Side-chain replacements in a nanobody against a DUF2958 protein

The target is a bacterial DUF2958 domain-containing protein: MKLLTEDLKKSLPSLDEMRDDPDPMVHAKFFTPDAHWTWYIVAFDGKDIFHGFVDGDFPEAGDFALSELESIRGPLGLKVERDKYFVPKPLSKIRSEVYRNRGWKR

The starting nanobody, numbered sequentially along its chain: EVQLVESGGGLVQPGGSLTLSCAASGFTISTYTMAWYRQAPGKKRELVAGIGRDGDPYYMDSVKGRFTISRDNAKNSVYLQMNSLRAEDTAVYYCAARRLSSIELKYWGQGTLVTVSS

Predicted complex (target, then binder):
């Protein structure tokens, strides 16, 4: 499965454009089908680097490479997939959902 | 040679405090997510606390309010302040490093034993 489709690439702001947005949109969700990792995609540098919000061992924001995501194999040998049913939403909503699902208290 | 070396473990009474330290060598922690894991006898290793490269901490519910994770990039070290210790906190504690684009820990230490007992 292709993670970075042409449609997604067109929709993603640059890292510079995202910097000026106080609550940027999450445009995509990548996940491990055979583990517990999810990458919520906010921006792309046009080359290889995403910025996003990652729900792995614990939730955190940061940068990560497309080429490295494409190299991941889970415990059953499965690749990272793109959630085809993901509806774009503000990062603030994603943060709230992730922290709620992990039992984070306000 | 890359190493993470934990220290500060020991025997402590319930309600007591310990500070764990993790010194990194052979790499610079400034670009890594750092975390503490623990493993009790007969249990699987579990995340205790994590801290991103920007200093934002995360805690498992069972330790939140009692434990504080911190990092000092200048000293290439990570710390875990453990207060109000309980018997169920007894475990070997491991310092670990990873990047956001990996589902596996990149580096981890040998661990330091914490025993909470009367």
């Amino acid at each position: 499965m292709k993670l970075l489709t042409e449609d997604l690439k067109k929709s993603l702001p640059s890292l510079d454009e995202m910097r000026d947005d106080p609550d940027p949109m999450v445009h995509a969700k990548f996940f491990t089908p055979d583990a517990h990792w999810t990458w919520y995609i906010v921006a792309f540098d046009g080359k290889d680097i995403f910025h996003g919000f990652v729900d792995g061992d614990f939730p955190e924001a940061g940068d990560f490479a497309l080429s490295e995501l494409e190299s991941i194999r889970g415990p059953l040998g499965l690749k990272v997939e793109r959630d085809k049913y993901f509806v774009p939403k503000p990062l603030s909503k994603i943060r709230s959902e992730v922290y709620r699902n992990r039992g984070w208290k306000r | 040679e890359v190493q993470l070396v934990e220290s500060g473990g020991g025997l402590v009474q319930p309600g007591g405090s310990l500070t764990l330290s993790c010194a990194a060598s052979g790499f610079t922690i400034s670009t890594y997510t750092m975390a503490w894991y623990r493993q009790a006898p007969g249990k699987k290793r579990e995340l205790v606390a994590g801290i991103g490269r920007d200093g934002d901490p995360y805690y498992m519910d069972s330790v939140k309010g009692r434990f504080t994770i911190s990092r000092d990039n200048a000293k290439n070290s990570v710390y875990l302040q453990m207060n109000s210790l309980r018997a169920e906190d007894t475990a070997v504690y491991y310092c670990a490093a990873r990047r956001l684009s990996s589902i596996e820990l990149k580096y981890w230490g040998q661990g330091t034993l914490v025993t909470v007992s009367s």

All structures and outcomes described here are computed predictions, not experimental measurements.

The variant bearing T33N is predicted to engage the target less tightly than the template, meaning the best design so far, here the starting nanobody. In CDR1, Thr33 hydrogen-bonds to the target's Glu60 and rests against both it and Phe58. Asparagine keeps the Glu60 contacts but leaves Phe58, and its longer amide may fit this spot less well. Threonine stays.

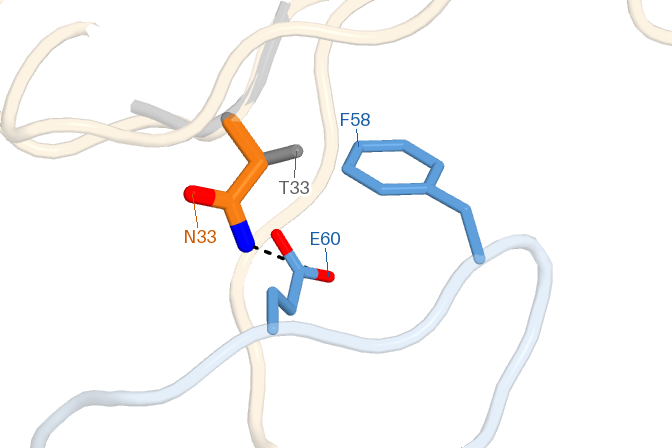
T33N beside target Phe58 and Glu60, with the old side chain gray, the new one orange and target residues blue. Throughout, dashed lines are the polar contacts of just the one model drawn; a bond that most other predictions lack is treated as absent in the text.

If T33Y and R98V are introduced together, the prediction is severe impairment. No reliable bound arrangement emerges, so we know only what is at stake: the Thr33 contacts and, in CDR3, Arg98's packing against target Trp37 and salt bridge to target Asp57. Either replacement could be responsible, and neither is kept.

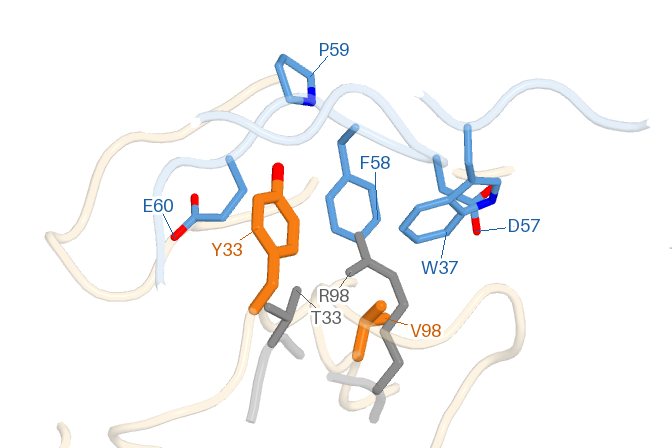
T33Y and R98V with target Trp37, Asp57, Phe58 and Glu60.

S101A, compared with the template, is predicted to enhance affinity. Ser101 in CDR3 lies against the target's Phe64 and Glu68 and hydrogen-bonds to the latter. Alanine gives up that bond and settles against target Glu68 and Leu69, which suggests that a small nonpolar group suits this helical patch better than a hydroxyl does. The variant becomes the template.

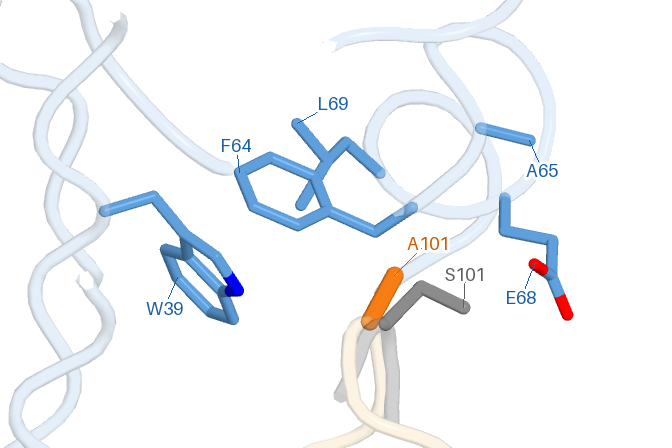
S101A with target Phe64, Glu68 and Leu69.

Swap in T33S and D56E, and the nanobody is expected to end up a stronger binder. Ser33 keeps the hydrogen bond to target Glu60 without threonine's packing. In CDR2, Asp56 has no stable partner, while the longer Glu56 just grazes target Arg95. These contacts do not clearly explain the gain or assign it to either replacement. Both are carried forward.

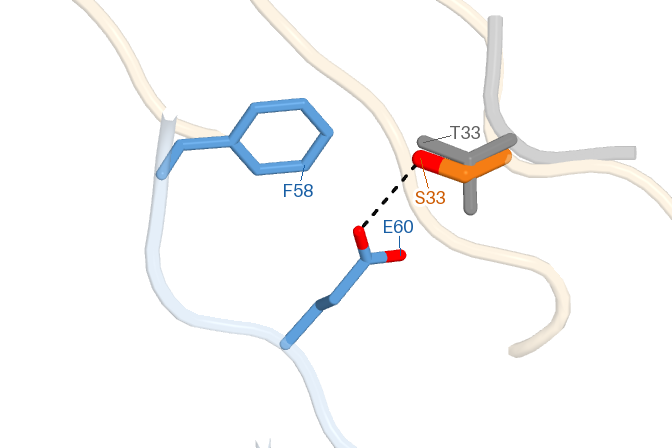
T33S with target Phe58 and Glu60.

The variant bearing Y58I and S102T is modelled as engaging the target far less tightly than the template. Tyr58 in CDR2 spreads across the target's Phe58, Pro59 and Tyr99, whereas isoleucine meets Phe58 and Trp104. In CDR3, residue 102 skims target Trp37, Trp39 and Ile72 either way, and the binder's Arg99 stops leaning on target Glu68. The missing ring is the likelier cause, though the pair cannot prove it. Both are dropped.

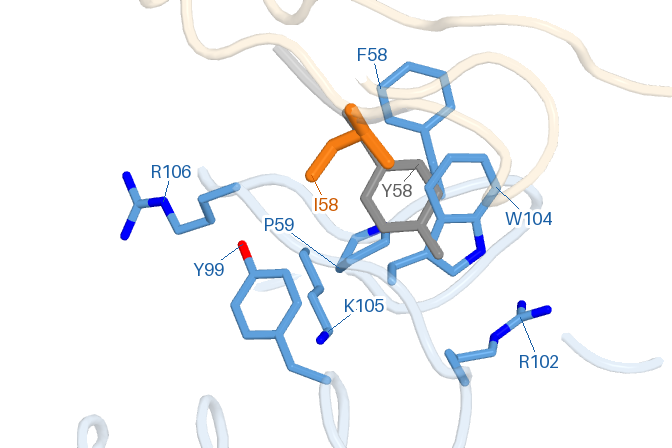
Y58I with target Phe58, Pro59, Tyr99 and Trp104.

If R53Y is introduced, the computed verdict is essentially no change. Arg53 in CDR2 only brushes the target's Glu60 and Asp63, while tyrosine lies against the strand at Gly62 and Asp63. The binder's Tyr58 also picks up target Trp104. The added contact brings no evident benefit, and the template stands.

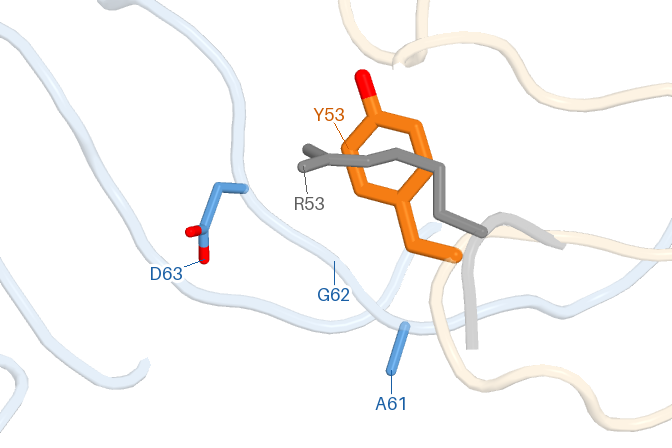
R53Y with target Ala61, Gly62 and Asp63.

A101L is predicted to reduce affinity sharply relative to the template. Leucine retains alanine's contacts with target Glu68 and Leu69 and adds Trp39 and Phe64. But the binder's Arg99 loses its packing and salt bridge with Glu68, and Arg98 switches from target Glu60 to Asp57. The extra bulk probably makes room for itself by displacing the loop, so alanine is retained.

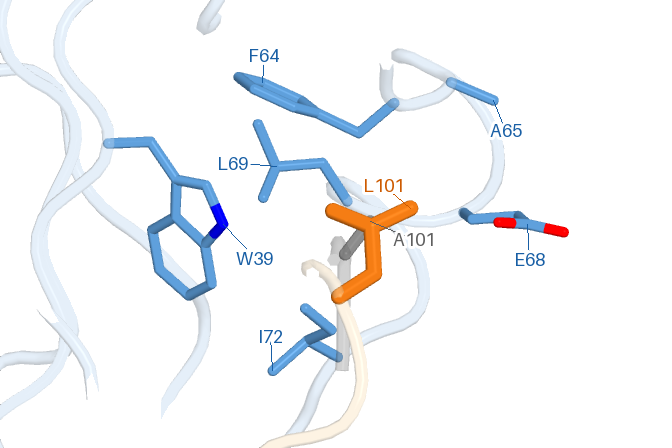
A101L with target Trp39, Phe64, Glu68 and Leu69.

Put in Y58L and the model yields a much weaker binder, which is set aside. Leucine still reaches target Pro59 and Tyr99 but trades Phe58 for Trp104. New contacts from the binder's Leu47 and Lys64 to target Trp104 and Lys105 do not compensate. Hydrophobicity alone seems insufficient where a flat tyrosine ring can span the patch.

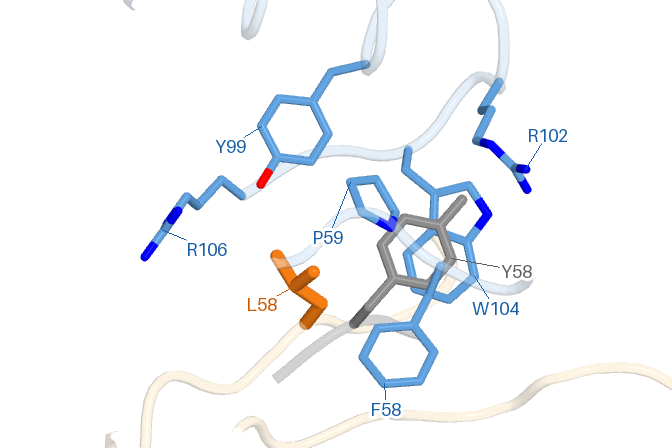
Y58L with target Phe58, Pro59, Tyr99 and Trp104.

With G50D and S102M, the nanobody is predicted to hold the target far less tightly than the template does. Gly50 in CDR2 sits just within reach of target Phe58, and Ser102 makes only glancing contacts. The variant cannot be placed on the target with confidence. A carboxylate crowded against a phenyl ring would plausibly be costly, but methionine may contribute too, and neither is kept.

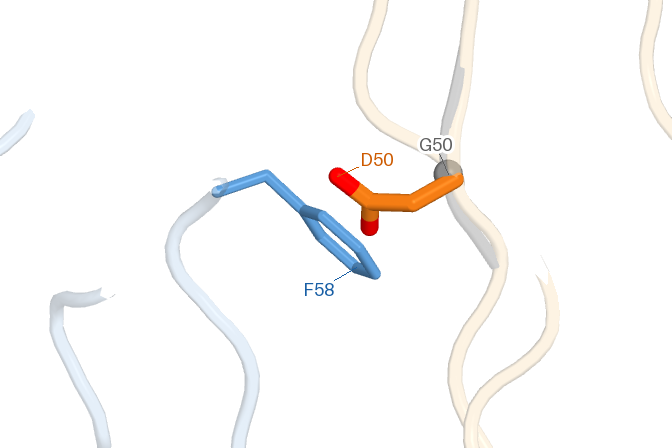
G50D near target Phe58, with the variant laid onto the earlier design's pose.

If L100S and A101G are introduced, the expected result is impaired binding. Leu100 in CDR3 covers the target's Val54, Glu60, Gly62 and Phe64, and its backbone hydrogen-bonds to Trp39. Serine instead bonds to the backbone of target Ala61, while Gly101 takes over the Trp39 bond and loses alanine's packing. New polar links elsewhere, including binder Arg53 to target Asp63, apparently cannot repay the lost nonpolar contact. The template is unchanged.

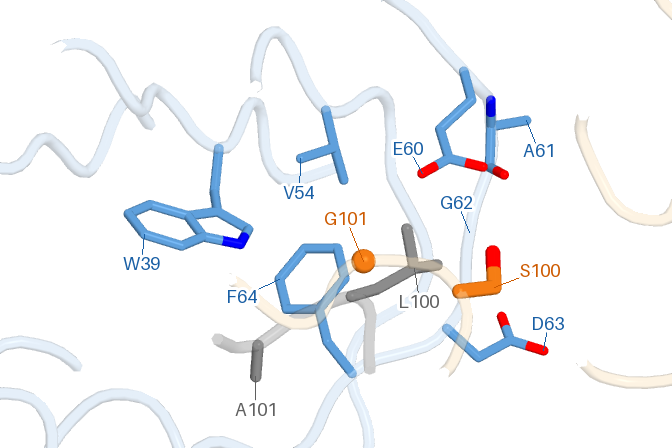
L100S and A101G with target Trp39, Val54, Ala61 and Phe64.

R99Y, set against the template, is predicted to lower affinity. The binder's Arg99, in CDR3, both lies along target Glu68 and forms a salt bridge with it. Tyrosine preserves the packing but cannot pair charges, and Arg98 again moves from target Glu60 to Asp57. The positive charge appears to matter, and arginine stays.

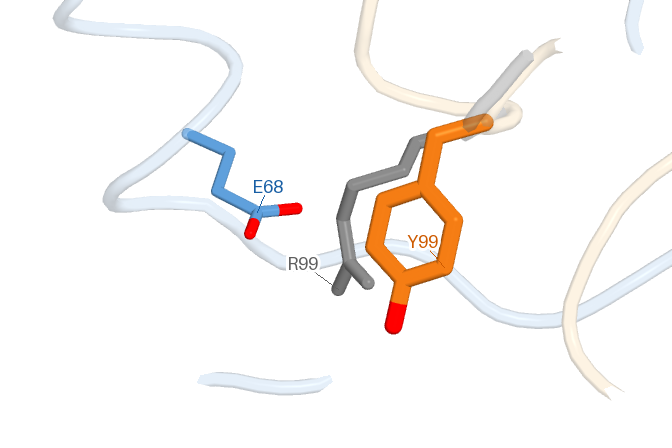
R99Y with target Glu68.

Swap in Y58G and the predicted result is a far weaker binder. Without a side chain, the position abandons target Phe58, Pro59 and Tyr99 and merely grazes the tail from Trp104 to Arg106. The binder's Glu56 gains a salt bridge to Arg106, and its Tyr59 a backbone hydrogen bond to Lys105, but these seem a poor substitute for the ring. Tyrosine is retained.

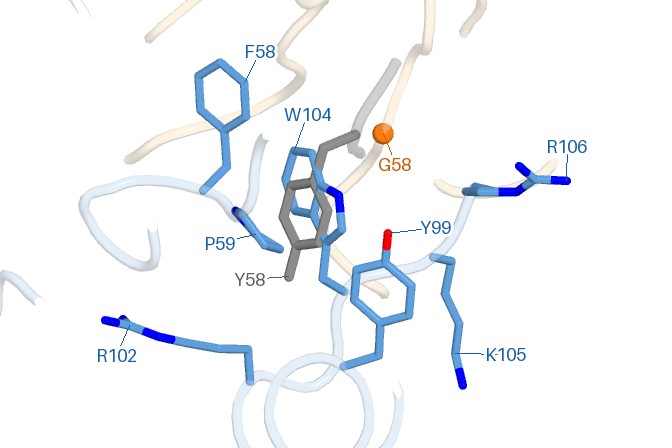
Y58G with target Phe58, Pro59, Tyr99 and Trp104 to Arg106.

The variant bearing R53T is computed to engage the target more tightly than the template. Like arginine, threonine makes only faint contact, now with target Glu60, Ala61 and Gly62, and the binder's Arg99 loses its packing against target Glu68 while keeping the salt bridge. The contacts do not explain the gain, although a short side chain may be easier to accommodate here. This variant is the new template.

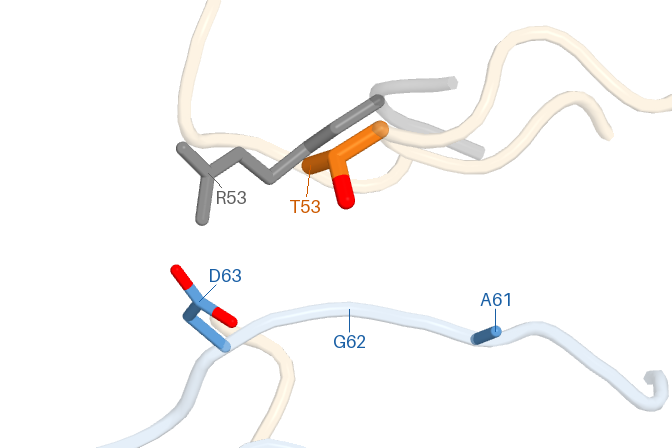
R53T with target Ala61, Gly62 and Asp63.

If S102L is introduced, the modelled verdict is impairment. Serine lightly touches target Trp37, Trp39 and Ile72, and leucine is just as loosely placed near Trp37, Glu68, Ser71 and Ile72. It perhaps adds greasy surface without burying it, but the contacts offer no firm explanation. Serine stays.

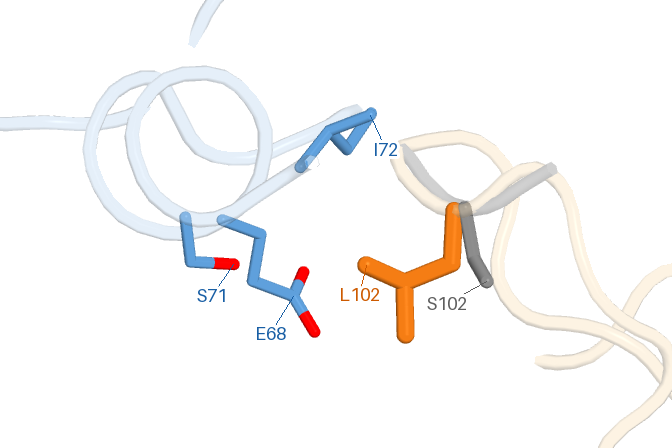
S102L with target Glu68, Ser71 and Ile72.

R98S with I103Y is predicted to reduce affinity compared with the template. Ser98 makes no lasting contact, forfeiting arginine's packing against target Trp37 and its salt bridge to Glu60. In CDR3, Ile103 nestles among target Trp37, Trp39 and Ile72, whereas tyrosine keeps Trp37 but shifts toward Ala35 and Pro75. Either loss could outweigh a new salt bridge from binder Lys106 to target Asp57, and the pair is dropped.

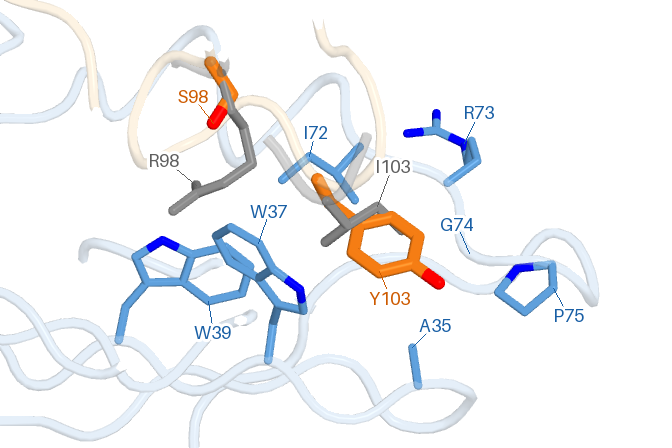
I103Y and R98S with target Ala35, Trp37, Trp39, Ile72 and Pro75.

Bring in D54H and R98Y, and the nanobody is expected to bind more weakly. Asp54 in CDR2 sits against target Ala61 and hydrogen-bonds to its backbone, while histidine only brushes that area. Tyr98 keeps target Trp37 and adds Phe58, but turns the Glu60 salt bridge into a hydrogen bond. Both replacements remove a charged partner, so either may account for the result. Neither is adopted.

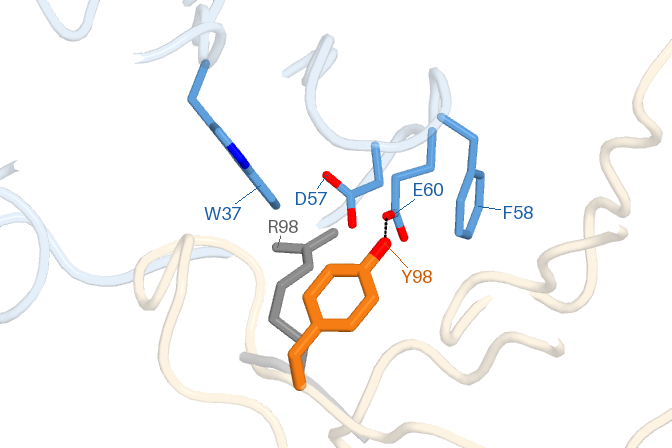
R98Y with target Trp37, Asp57, Phe58 and Glu60.

The variant bearing R99K and L100F is predicted to engage the target far less tightly than the template. Lysine preserves the salt bridge to target Glu68. Phe100 spreads further over the target's strands than leucine but loses the backbone hydrogen bond to Trp39, and the binder's Ala101 slips from target Glu68 and Leu69 to Phe64. An oversized ring shifting the loop is a reasonable reading, though lysine is not tested alone. Both are discarded.

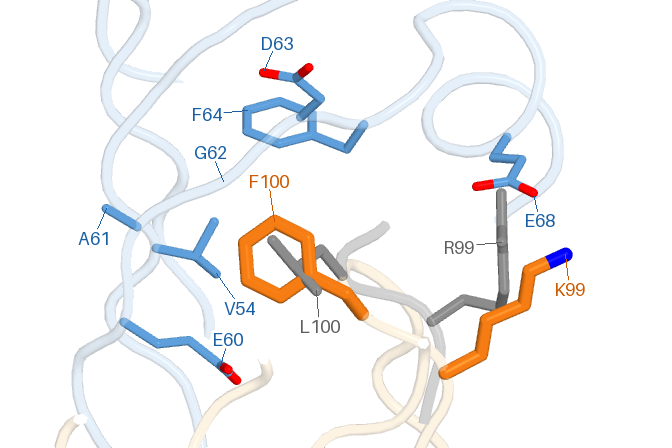
L100F and R99K with target Val54, Glu60, Phe64 and Glu68.

The best design overall carries T33S, R53T, D56E and S101A, and is predicted to bind far better than the starting nanobody, with a confidently modelled interface: EVQLVESGGGLVQPGGSLTLSCAASGFTISTYSMAWYRQAPGKKRELVAGIGTDGEPYYMDSVKGRFTISRDNAKNSVYLQMNSLRAEDTAVYYCAARRLASIELKYWGQGTLVTVSS

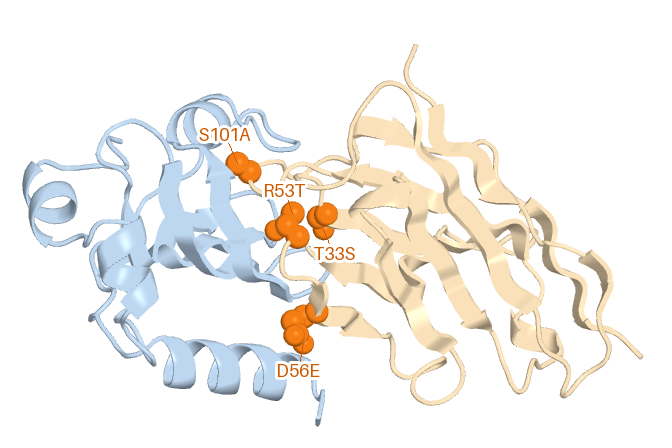
The whole final complex, with the target pale blue, the binder pale orange and side chains that differ from the start as orange spheres.

The predictions favor a closely fitted CDR3 on this target's nonpolar surface. Leu100 lies over target Gly62 and Phe64 with its backbone bonded to Trp39, a small Ala101 meets target Glu68 and Leu69, and Ile103 sits among target Trp37, Trp39 and Ile72. Beside them, the binder's Arg98 and Arg99 supply positive charge for target Glu60 and Glu68. In CDR2 the clearest preference is tyrosine at 58, which in the final complex spans target Phe58, Pro59, Tyr99, Arg102 and Trp104.

Around that core, the favored design uses polar side chains: Ser33, framework Tyr37, Asp54 and Glu56 pair with the target's Glu60, Asp57, Ala61 backbone and Arg106, respectively, and threonine is preferred at 53. The predictions argue against an aliphatic residue or glycine at binder position 58, leucine at 101 or 102, asparagine at 33 and loss of charge at 99. Paired replacements also caution, less decisively, against resizing Leu100 or disturbing Gly50, Asp54, Arg98 and Ile103. Extra contacts do not improve predicted binding when they come at the expense of the tyrosine ring or the fit of CDR3.